# Substitutions in a minibinder against a CBS domain protein

The target is a CBS domain-containing protein from Actinomycetes. The binding site combines exposed strand edges, a hydrophobic patch beside a helix, and a rim of charged residues. All structures and binding outcomes here come from computer prediction, not measurement.

Target sequence: MVADPKTLPSHASVTAARDAFADEHVHLLLLVEGRELVGTLTRDDLAGEHPPQMSALDLATLEGRVIAPDVPLDEAGARMRDTGRRRLAVVDGEGRLLGLLCLKRHGRGFCTAEDLASRRSSQA

Starting binder, 65 residues: PDKNKKRRLSFSEPEYDEEKGAWVLELKLYITDLETGETTVEVYEMTAPADKETGNPIFVFAFDD

This is the structural model for those sequences.
Amino acid sequence: MVADPKTLPSHASVTAARDAFADEHVHLLLLVEGRELVGTLTRDDLAGEHPPQMSALDLATLEGRVIAPDVPLDEAGARMRDTGRRRLAVVDGEGRLLGLLCLKRHGRGFCTAEDLASRRSSQA
Amino acid sequence: PDKNKKRRLSFSEPEYDEEKGAWVLELKLYITDLETGETTVEVYEMTAPADKETGNPIFVFAFDD
């Protein structure tokens, strides 16, 4: 399993965000308002003490975590390695969430572009 | 990674397919041979259900660099 994306509504609490991260496969939370991506969170963003009913969006950011849908893959990979980020949210020119780009660990996986077609029903 | 190849990935806009009961998105992978300048295109159709909490399709694309 290479990636398991998780979206939450933009009004989700810190508690809801922490509950989503209980799934070890979730590495980037995507906060949405309708179809618009309005924030992202990592586990590190939630570190420390916060009121449990605080809005998770207050701790979230889009900075350095989004990419446009026409992706120069080799440059994106280099950027992800250089920043230590293995996930980027793909958003269109309207800010709408299309998906999640994931840089694989070295080795075989189901998540090359070639594997996407041969696995038809797989979304992970 | 193949040093002699340059890759570009293009996402279409997702559309809801009533017959499949799912969202559909088209991916195009452009692979350019840096020695010859030739580009080949691989076209993939992805489907995804609506996310149960938000209604959004979630297309996950992983690549090896």
């Amino acid at each position: 399993m290479v990636a398991d994306p998780k979206t939450l509504p933009s009004h989700a609490s810190v508690t809801a965000a922490r509950d989503a991260f209980a799934d070890e496969h979730v590495h980037l939370l995507l906060l949405v308002e309708g179809r618009e991506l309005v924030g992202t969170l990592t586990r590190d963003d939630l570190a420390g003490e916060h009121p449990p009913q605080m809005s998770a969006l207050d701790l979230a950011t889009l900075e350095g975590r989004v990419i446009a849908p026409d992706v120069p893959l080799d440059e994106a990979g280099a950027r992800m390695r250089d920043t230590g980020r293995r996930r980027l949210a793909v958003v269109d020119g309207e800010g709408r969430l299309l998906g999640l780009l994931c840089l694989k660990r070295h080795g075989r996986g189901f998540c090359t572009a070639e594997d996407l077609a041969s696995r038809r029903s797989s979304q992970a | 990674p193949d040093k002699n190849k340059k890759r570009r990935l293009s996402f279409s806009e997702p559309e809801y397919d009533e017959e499949k009961g799912a969202w559909v998105l088209e991916l195009k992978l452009y692979i350019t041979d840096l020695e010859t300048g030739e580009t080949t295109v691989e076209v993939y159709e992805m489907t995804a259900p609506a996310d149960k909490e938000t209604g959004n399709p979630i297309f996950v694309f992983a690549f090896d660099d």

The starting binder grips with two strands. In its first, R7, L9 and F11 form backbone hydrogen bonds with target L73, V71 and P69. In its fifth, F59, F61 and F63 pair with target L100, C102 and K104. Each mutant is built on and compared with the working design, the best so far.

## 1. K6A+E53D

What does K6A+E53D do to the starting binder? It is expected to make little difference, so the working design stays.

Binder position 6, in the first strand, only grazes target D74 as either lysine or alanine. In a binder loop, D53 keeps the salt bridge that E53 made with target K6 and also touches target L8. Preserving the charge probably makes the shorter side chain tolerable.

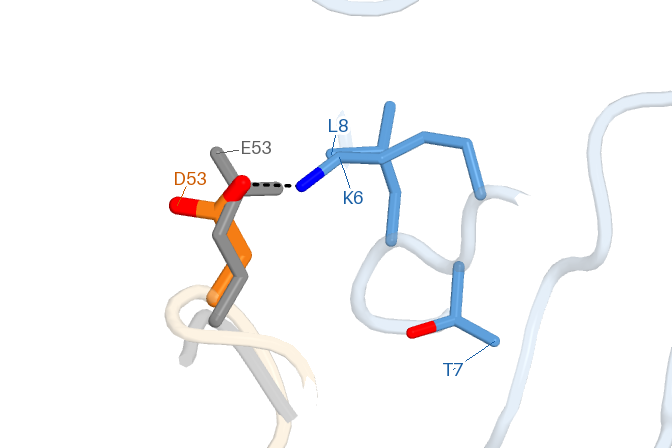
E53D beside target K6, T7 and L8, with the old side chain gray, the new one orange and target residues blue. Here and below, any dashes link polar atoms that lie close in one sampled model; the text follows the consensus of the predictions, so the two can differ.

## 2. L9V+A48M+V60A

How does the binder respond to L9V+A48M+V60A? The combination is expected to hurt badly and is dropped.

No reliable binding pose emerges. Binder L9 had rested against target L73, and binder V60 against target P5, so shortening them may loosen both gripping strands. Binder A48 had no lasting target contact, though methionine could crowd the fold. The three effects cannot be separated.

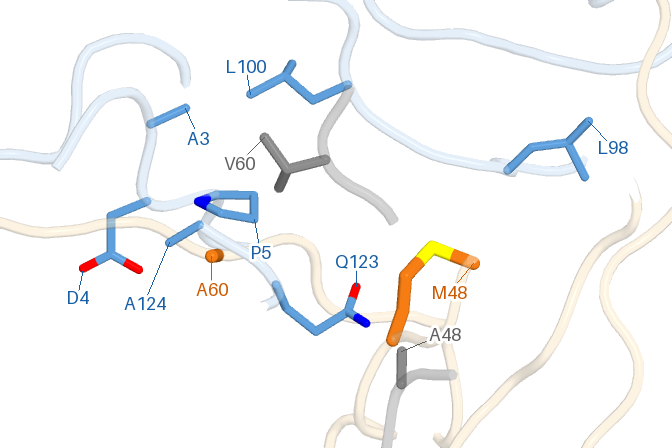
V60A and A48M overlaid on the working design's pose, with target P5, L98, L100 and Q123.

## 3. T47S+A48T+F61K

What follows from T47S+A48T+F61K? It is expected to hurt severely and is discarded.

The prediction cannot place this mutant with confidence. Binder T47 and A48, in the fourth strand, had no consistent target contact, whereas binder F61 lay against target L101 in the middle of the fifth strand's pairing. Putting a charge into that hydrophobic setting is the likeliest cause, though it is not tested alone.

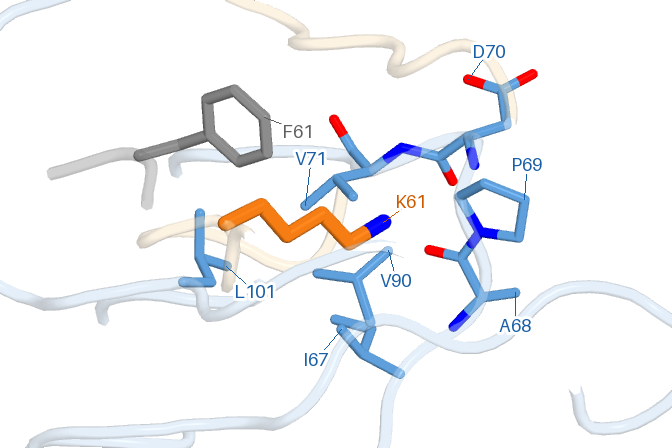
F61K overlaid on the working design's pose, near target V71, V90 and L101.

## 4. A62H

What happens with A62H alone? It is expected to help, and this mutant becomes the working design.

In the binder's fifth strand, alanine touched target V2, C102, K104 and C111; histidine keeps C102 and K104. Its polar ring may suit a spot beside a lysine. Elsewhere, binder R7 settles against target D74, and binder W23 and N56 reach target R35, while binder E53 loses its salt bridge. The benefit may therefore be partly indirect.

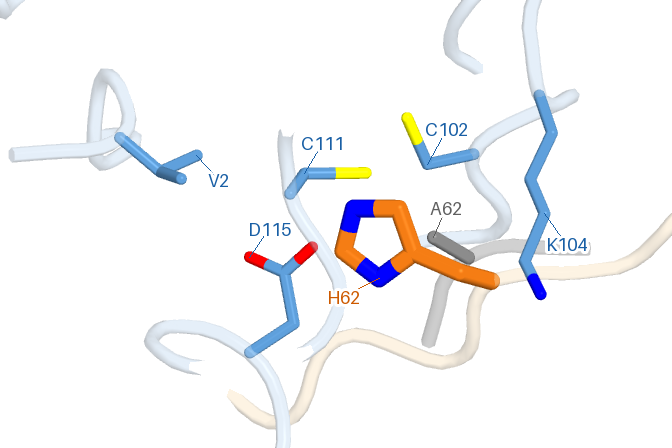
A62H with target V2, C102, K104 and C111.

## 5. M46V+E53M

How does M46V+E53M fare? The pair is expected to hurt and is not kept.

Binder M53 rests on target L8, which glutamate only brushed, and binder V46 grazes target T112 from the fourth strand. Meanwhile, the recently gained packing of binder R7 on target D74 and binder W23 on target R35 disappears. A little hydrophobic contact at the rim apparently does not compensate.

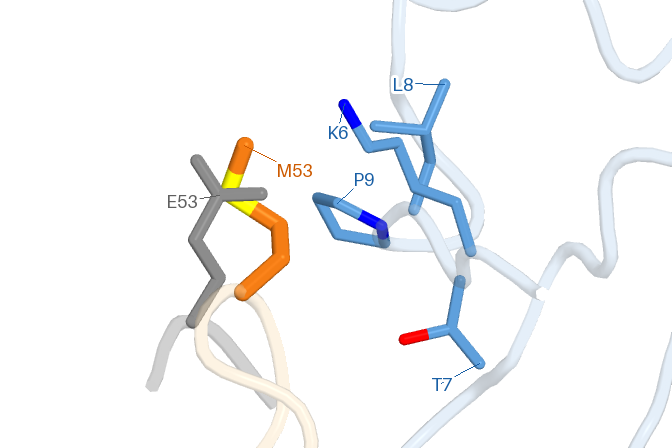
E53M beside target K6, T7, L8 and P9.

## 6. F11Y+V43I

What is the effect of F11Y+V43I? It is expected to hurt a great deal, and the working design stands.

Binder F11 sat among target V90, L98, G99 and L101. Tyrosine touches target P69, V90 and L98, but loses G99, L101 and the backbone hydrogen bond to P69. Its hydroxyl probably fits poorly in this nonpolar pocket. Binder position 43 makes no steady target contact in either form, so suspicion falls mainly on F11Y.

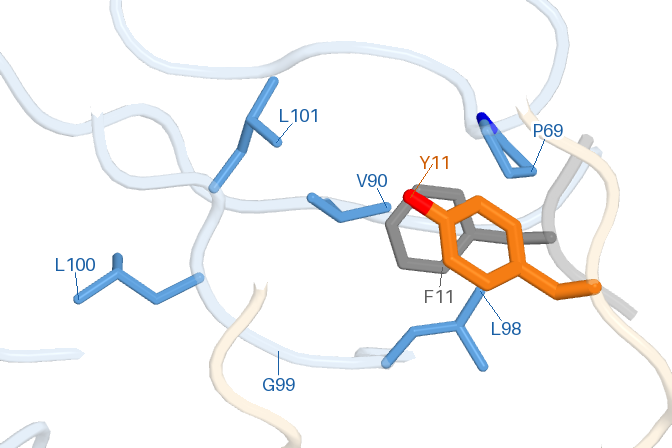
F11Y among target P69, V90, L98 and L101.

## 7. S10R+V24T+D65N

Where does S10R+V24T+D65N lead? It is expected to help, and all three substitutions join A62H in the working design.

The binder's terminal D65 formed a salt bridge with target R81. N65 instead hydrogen-bonds to R81 through its own backbone, and also to the backbone of target D74. A neutral amide may sit more easily near that acidic residue. Binder R10 only skims target P69, as serine did, and position 24 has no stable target contact. No substitution can claim sole credit.

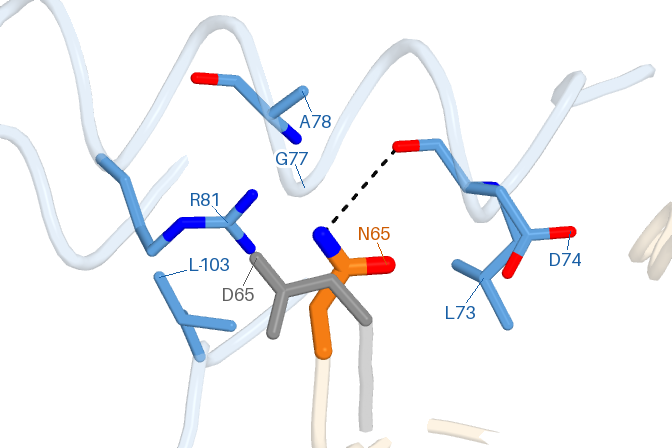
D65N beside target D74, G77 and R81.

## 8. E13Q+T39Y+H62Y

What comes of E13Q+T39Y+H62Y? It is expected to hurt heavily and is set aside.

The mutant has no trustworthy pose. Binder E13 had formed a salt bridge with target R96, binder T39 had paired its backbone with target A124, and binder H62 had touched target C102 and K104. Tyrosine may be too bulky at either strand position, but the cause remains unresolved.

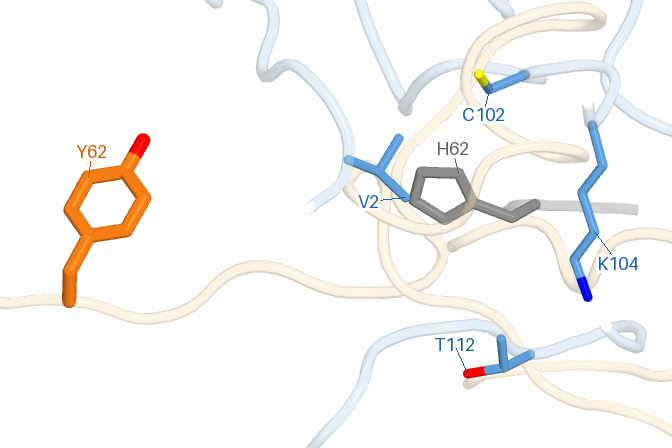
H62Y overlaid on the working design's pose, with target V2, C102, K104 and T112.

## 9. K6V+T54R+I58S

How does K6V+T54R+I58S compare? It is expected to hurt and is not adopted.

Binder T54 hydrogen-bonded to target T7 and nestled against T7, L8, P9 and V32; arginine holds none of these. In the same binder loop, S58 keeps target P5 but trades K6 and T7 for L97. Binder V6 still just grazes target D74. The pose shifts, plausibly because the loop has lost its anchor.

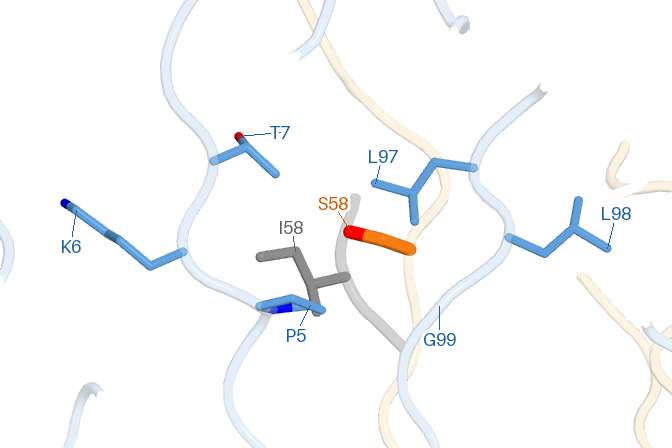
I58S near target P5, K6, T7 and L97.

## 10. R7E+H62E+N65D

What does R7E+H62E+N65D change? It is expected to leave binding about the same, so the working design remains.

Binder E7 keeps its backbone bond to target L73 but swaps arginine's salt bridge with target D74 for one with R119. Binder E62 leaves target C102, keeps K104 and pairs with the target's tail at A117 and R119. Binder D65 regains the bridge to target R81. The new contacts seem merely to offset the old.

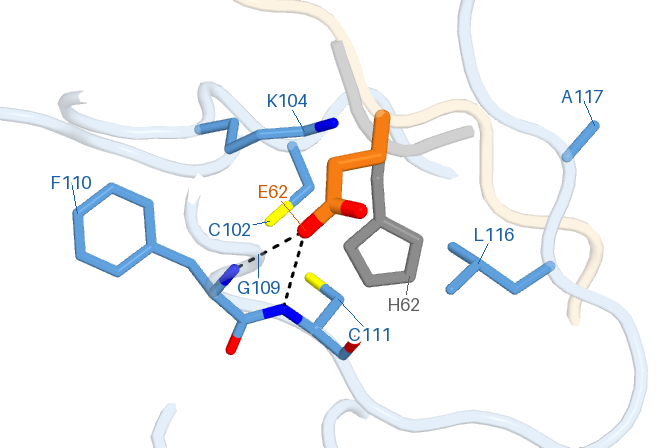
H62E with target C102, K104, C111 and A117.

## 11. I58V

Does I58V matter? It is expected to be roughly neutral and is not carried forward.

Binder V58 stays on target P5 while exchanging K6 and T7 for L30 and G99. Binder F59 gains a backbone bond to target L98, but binder F11 loses L98 and G99. This loop position seems to accept either branched hydrophobic side chain.

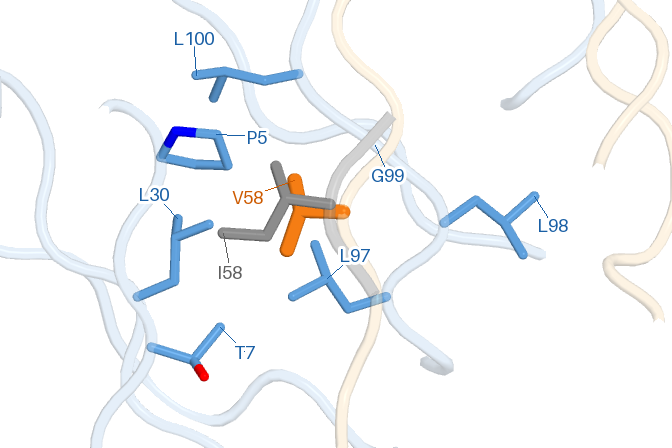
I58V among target P5, T7, L30 and G99.

## 12. E13S+E53K+T54E

What results from E13S+E53K+T54E? The set is expected to hurt and is left behind.

None of the new loop residues keeps a steady target contact. The binder loses E13's salt bridge with target R96, E53's contact with target P9, and T54's hold around target T7. Both arginine and glutamate have now detached position 54, suggesting that it prefers a compact, uncharged side chain.

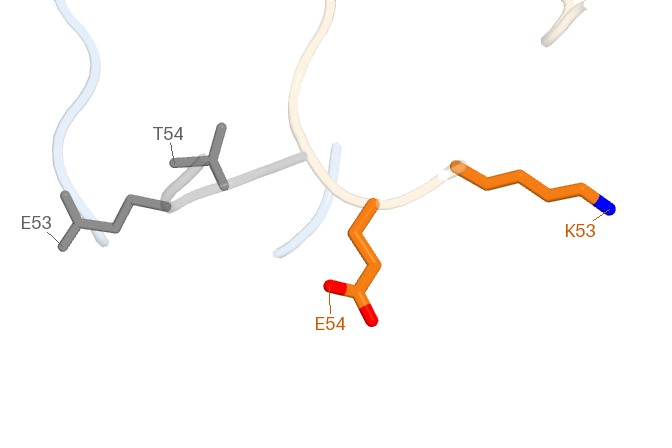
T54E and E53K with the old binder overlaid on the new pose, and no target residue near enough to draw.

## 13. R10W

How does R10W perform? It is expected to hurt, so arginine stays.

Binder R10, in the first strand, only brushed target P69, whereas tryptophan lies against target D70. The contacts alone do not explain the decline, though a large aromatic ring may be a poorer neighbor for aspartate than a positive charge is.

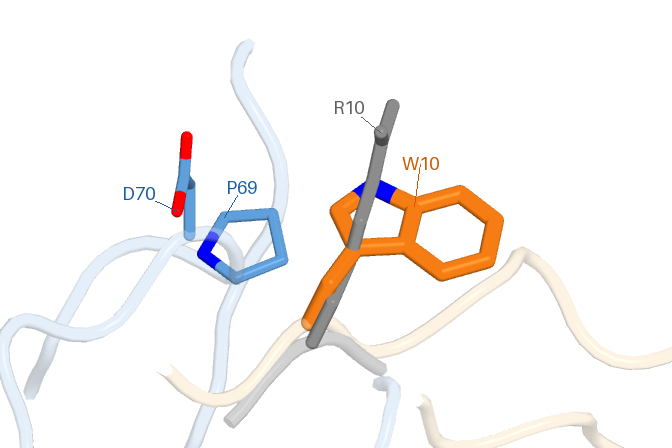
R10W beside target P69 and D70.

## 14. E13I+L25S

What does E13I+L25S bring? It is expected to help, and both substitutions enter the working design.

Binder E13 bridged to target R96 but also lay near the like charge of target D92. Isoleucine packs against target R96 and L98, probably relieving repulsion while covering hydrophobic surface. In the binder's third strand, S25 gives up leucine's faint contact with target L98, and nearby binder F11 gains target P69 and V71. Either substitution could contribute.

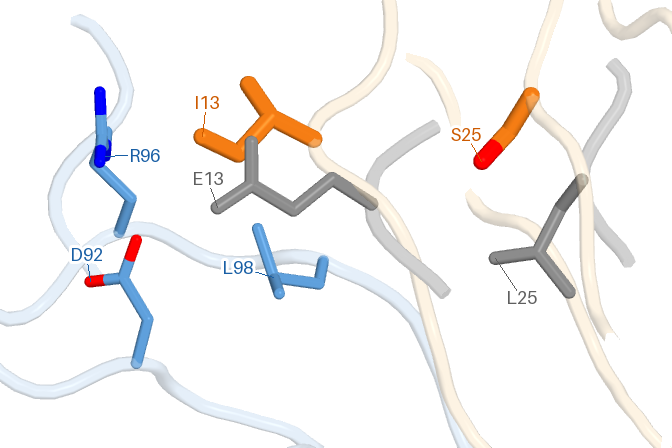
E13I and L25S near target D92, R96 and L98.

## 15. N56D+V60E

What happens with N56D+V60E? The pair is expected to hurt and is dropped.

Binder N56 hydrogen-bonded to the backbone of target G34; aspartate, whose side chain cannot donate such a bond, only grazes target R35. Binder E60 keeps target L100 but loses valine's contact with P5. The pose moves, and binder T54 leaves target T7. Negative charge seems ill suited to one or both positions.

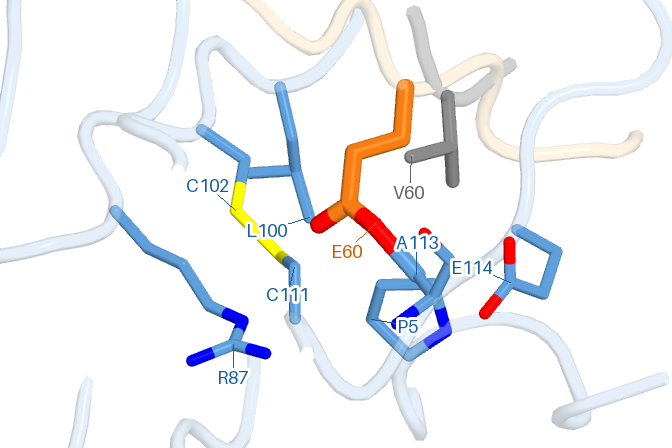
V60E with target P5, R87, L100 and C102.

## 16. S12E

What is the consequence of S12E? It is expected to hurt sharply, and serine is retained.

No dependable pose is found, although binder S12 made only glancing contact with target L98. That contact cannot explain so large an effect. Glutamate may disturb the loop that positions binder F11 and I13.

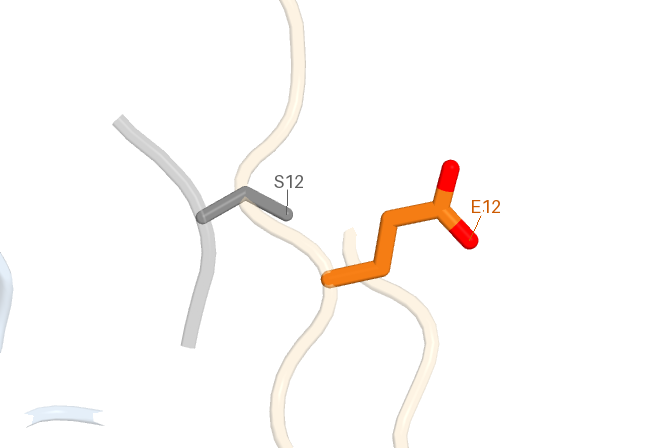
S12E overlaid on the working design's pose, with no target residue near enough to draw.

## 17. F59Y+D64W

How does F59Y+D64W turn out? It is expected to hurt and is not kept.

Binder Y59 preserves the backbone bond to target L100 and adds contact with D115. Binder W64 reaches target R108 and G109, where aspartate only skimmed L103, K104 and H106. However, binder D51 loses its salt bridge to target K6, and binder T54 loses target T7. Those losses may outweigh the peripheral gains.

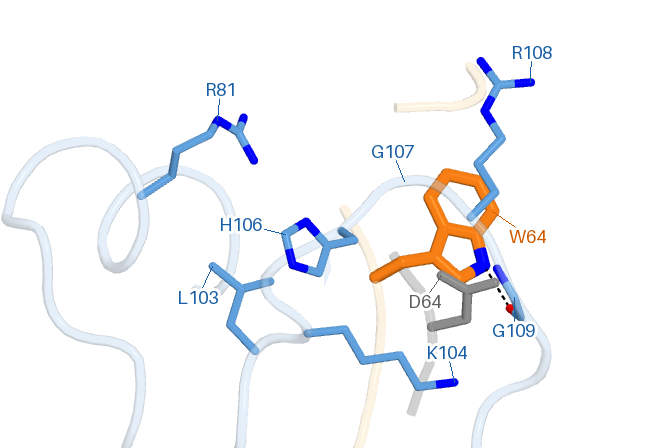
D64W near target K104, H106, R108 and G109.

## What this target wants from a binder

The best design overall comes from mutant 14 and carries S10R, E13I, V24T, L25S, A62H and D65N. It is predicted to bind far better than the starting binder, with a confidently modelled interface.

Final sequence: PDKNKKRRLRFSIPEYDEEKGAWTSELKLYITDLETGETTVEVYEMTAPADKETGNPIFVFHFDN

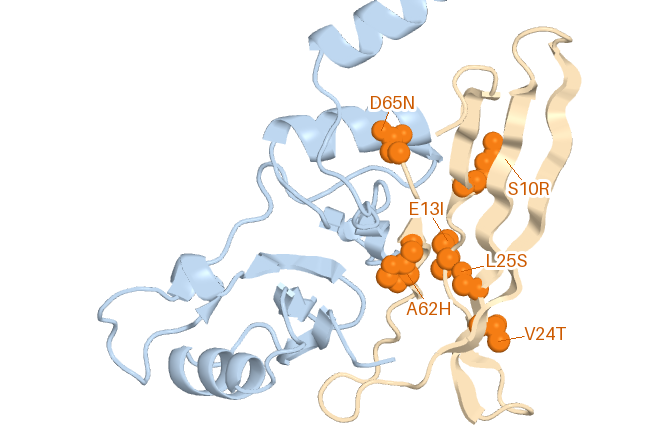
The final complex, with the target pale blue, the binder pale orange and the substituted side chains as orange spheres.

The predictions favor two binder strands paired with the target's backbone: positions 7 to 11 along target P69 to L73, and 59 to 63 along target L100 to K104. Hydrophobic binder side chains fill in around them, with L9 on target L73, F11 between target V90 and L101, V60 on target P5, F61 on L101, and F63 against target G77 and M80. Binder I13 extends this cover over target L98.

At the rim, the favored design sets binder R7 against target D74, and binder R8 and R10 against target D70. Binder H62 and N65 supply polar contacts, while the loop holds on through compact T54 at target T7, N56 at target G34, and a branched hydrophobic residue at 58.

The clearest substitutions to avoid are glutamate at binder position 12 and tryptophan at 10, each tested alone. Combined mutants also argue against tyrosine at 11, charge at 54, 60 or 61, and peripheral contacts gained at the cost of the loop's hold on target T7.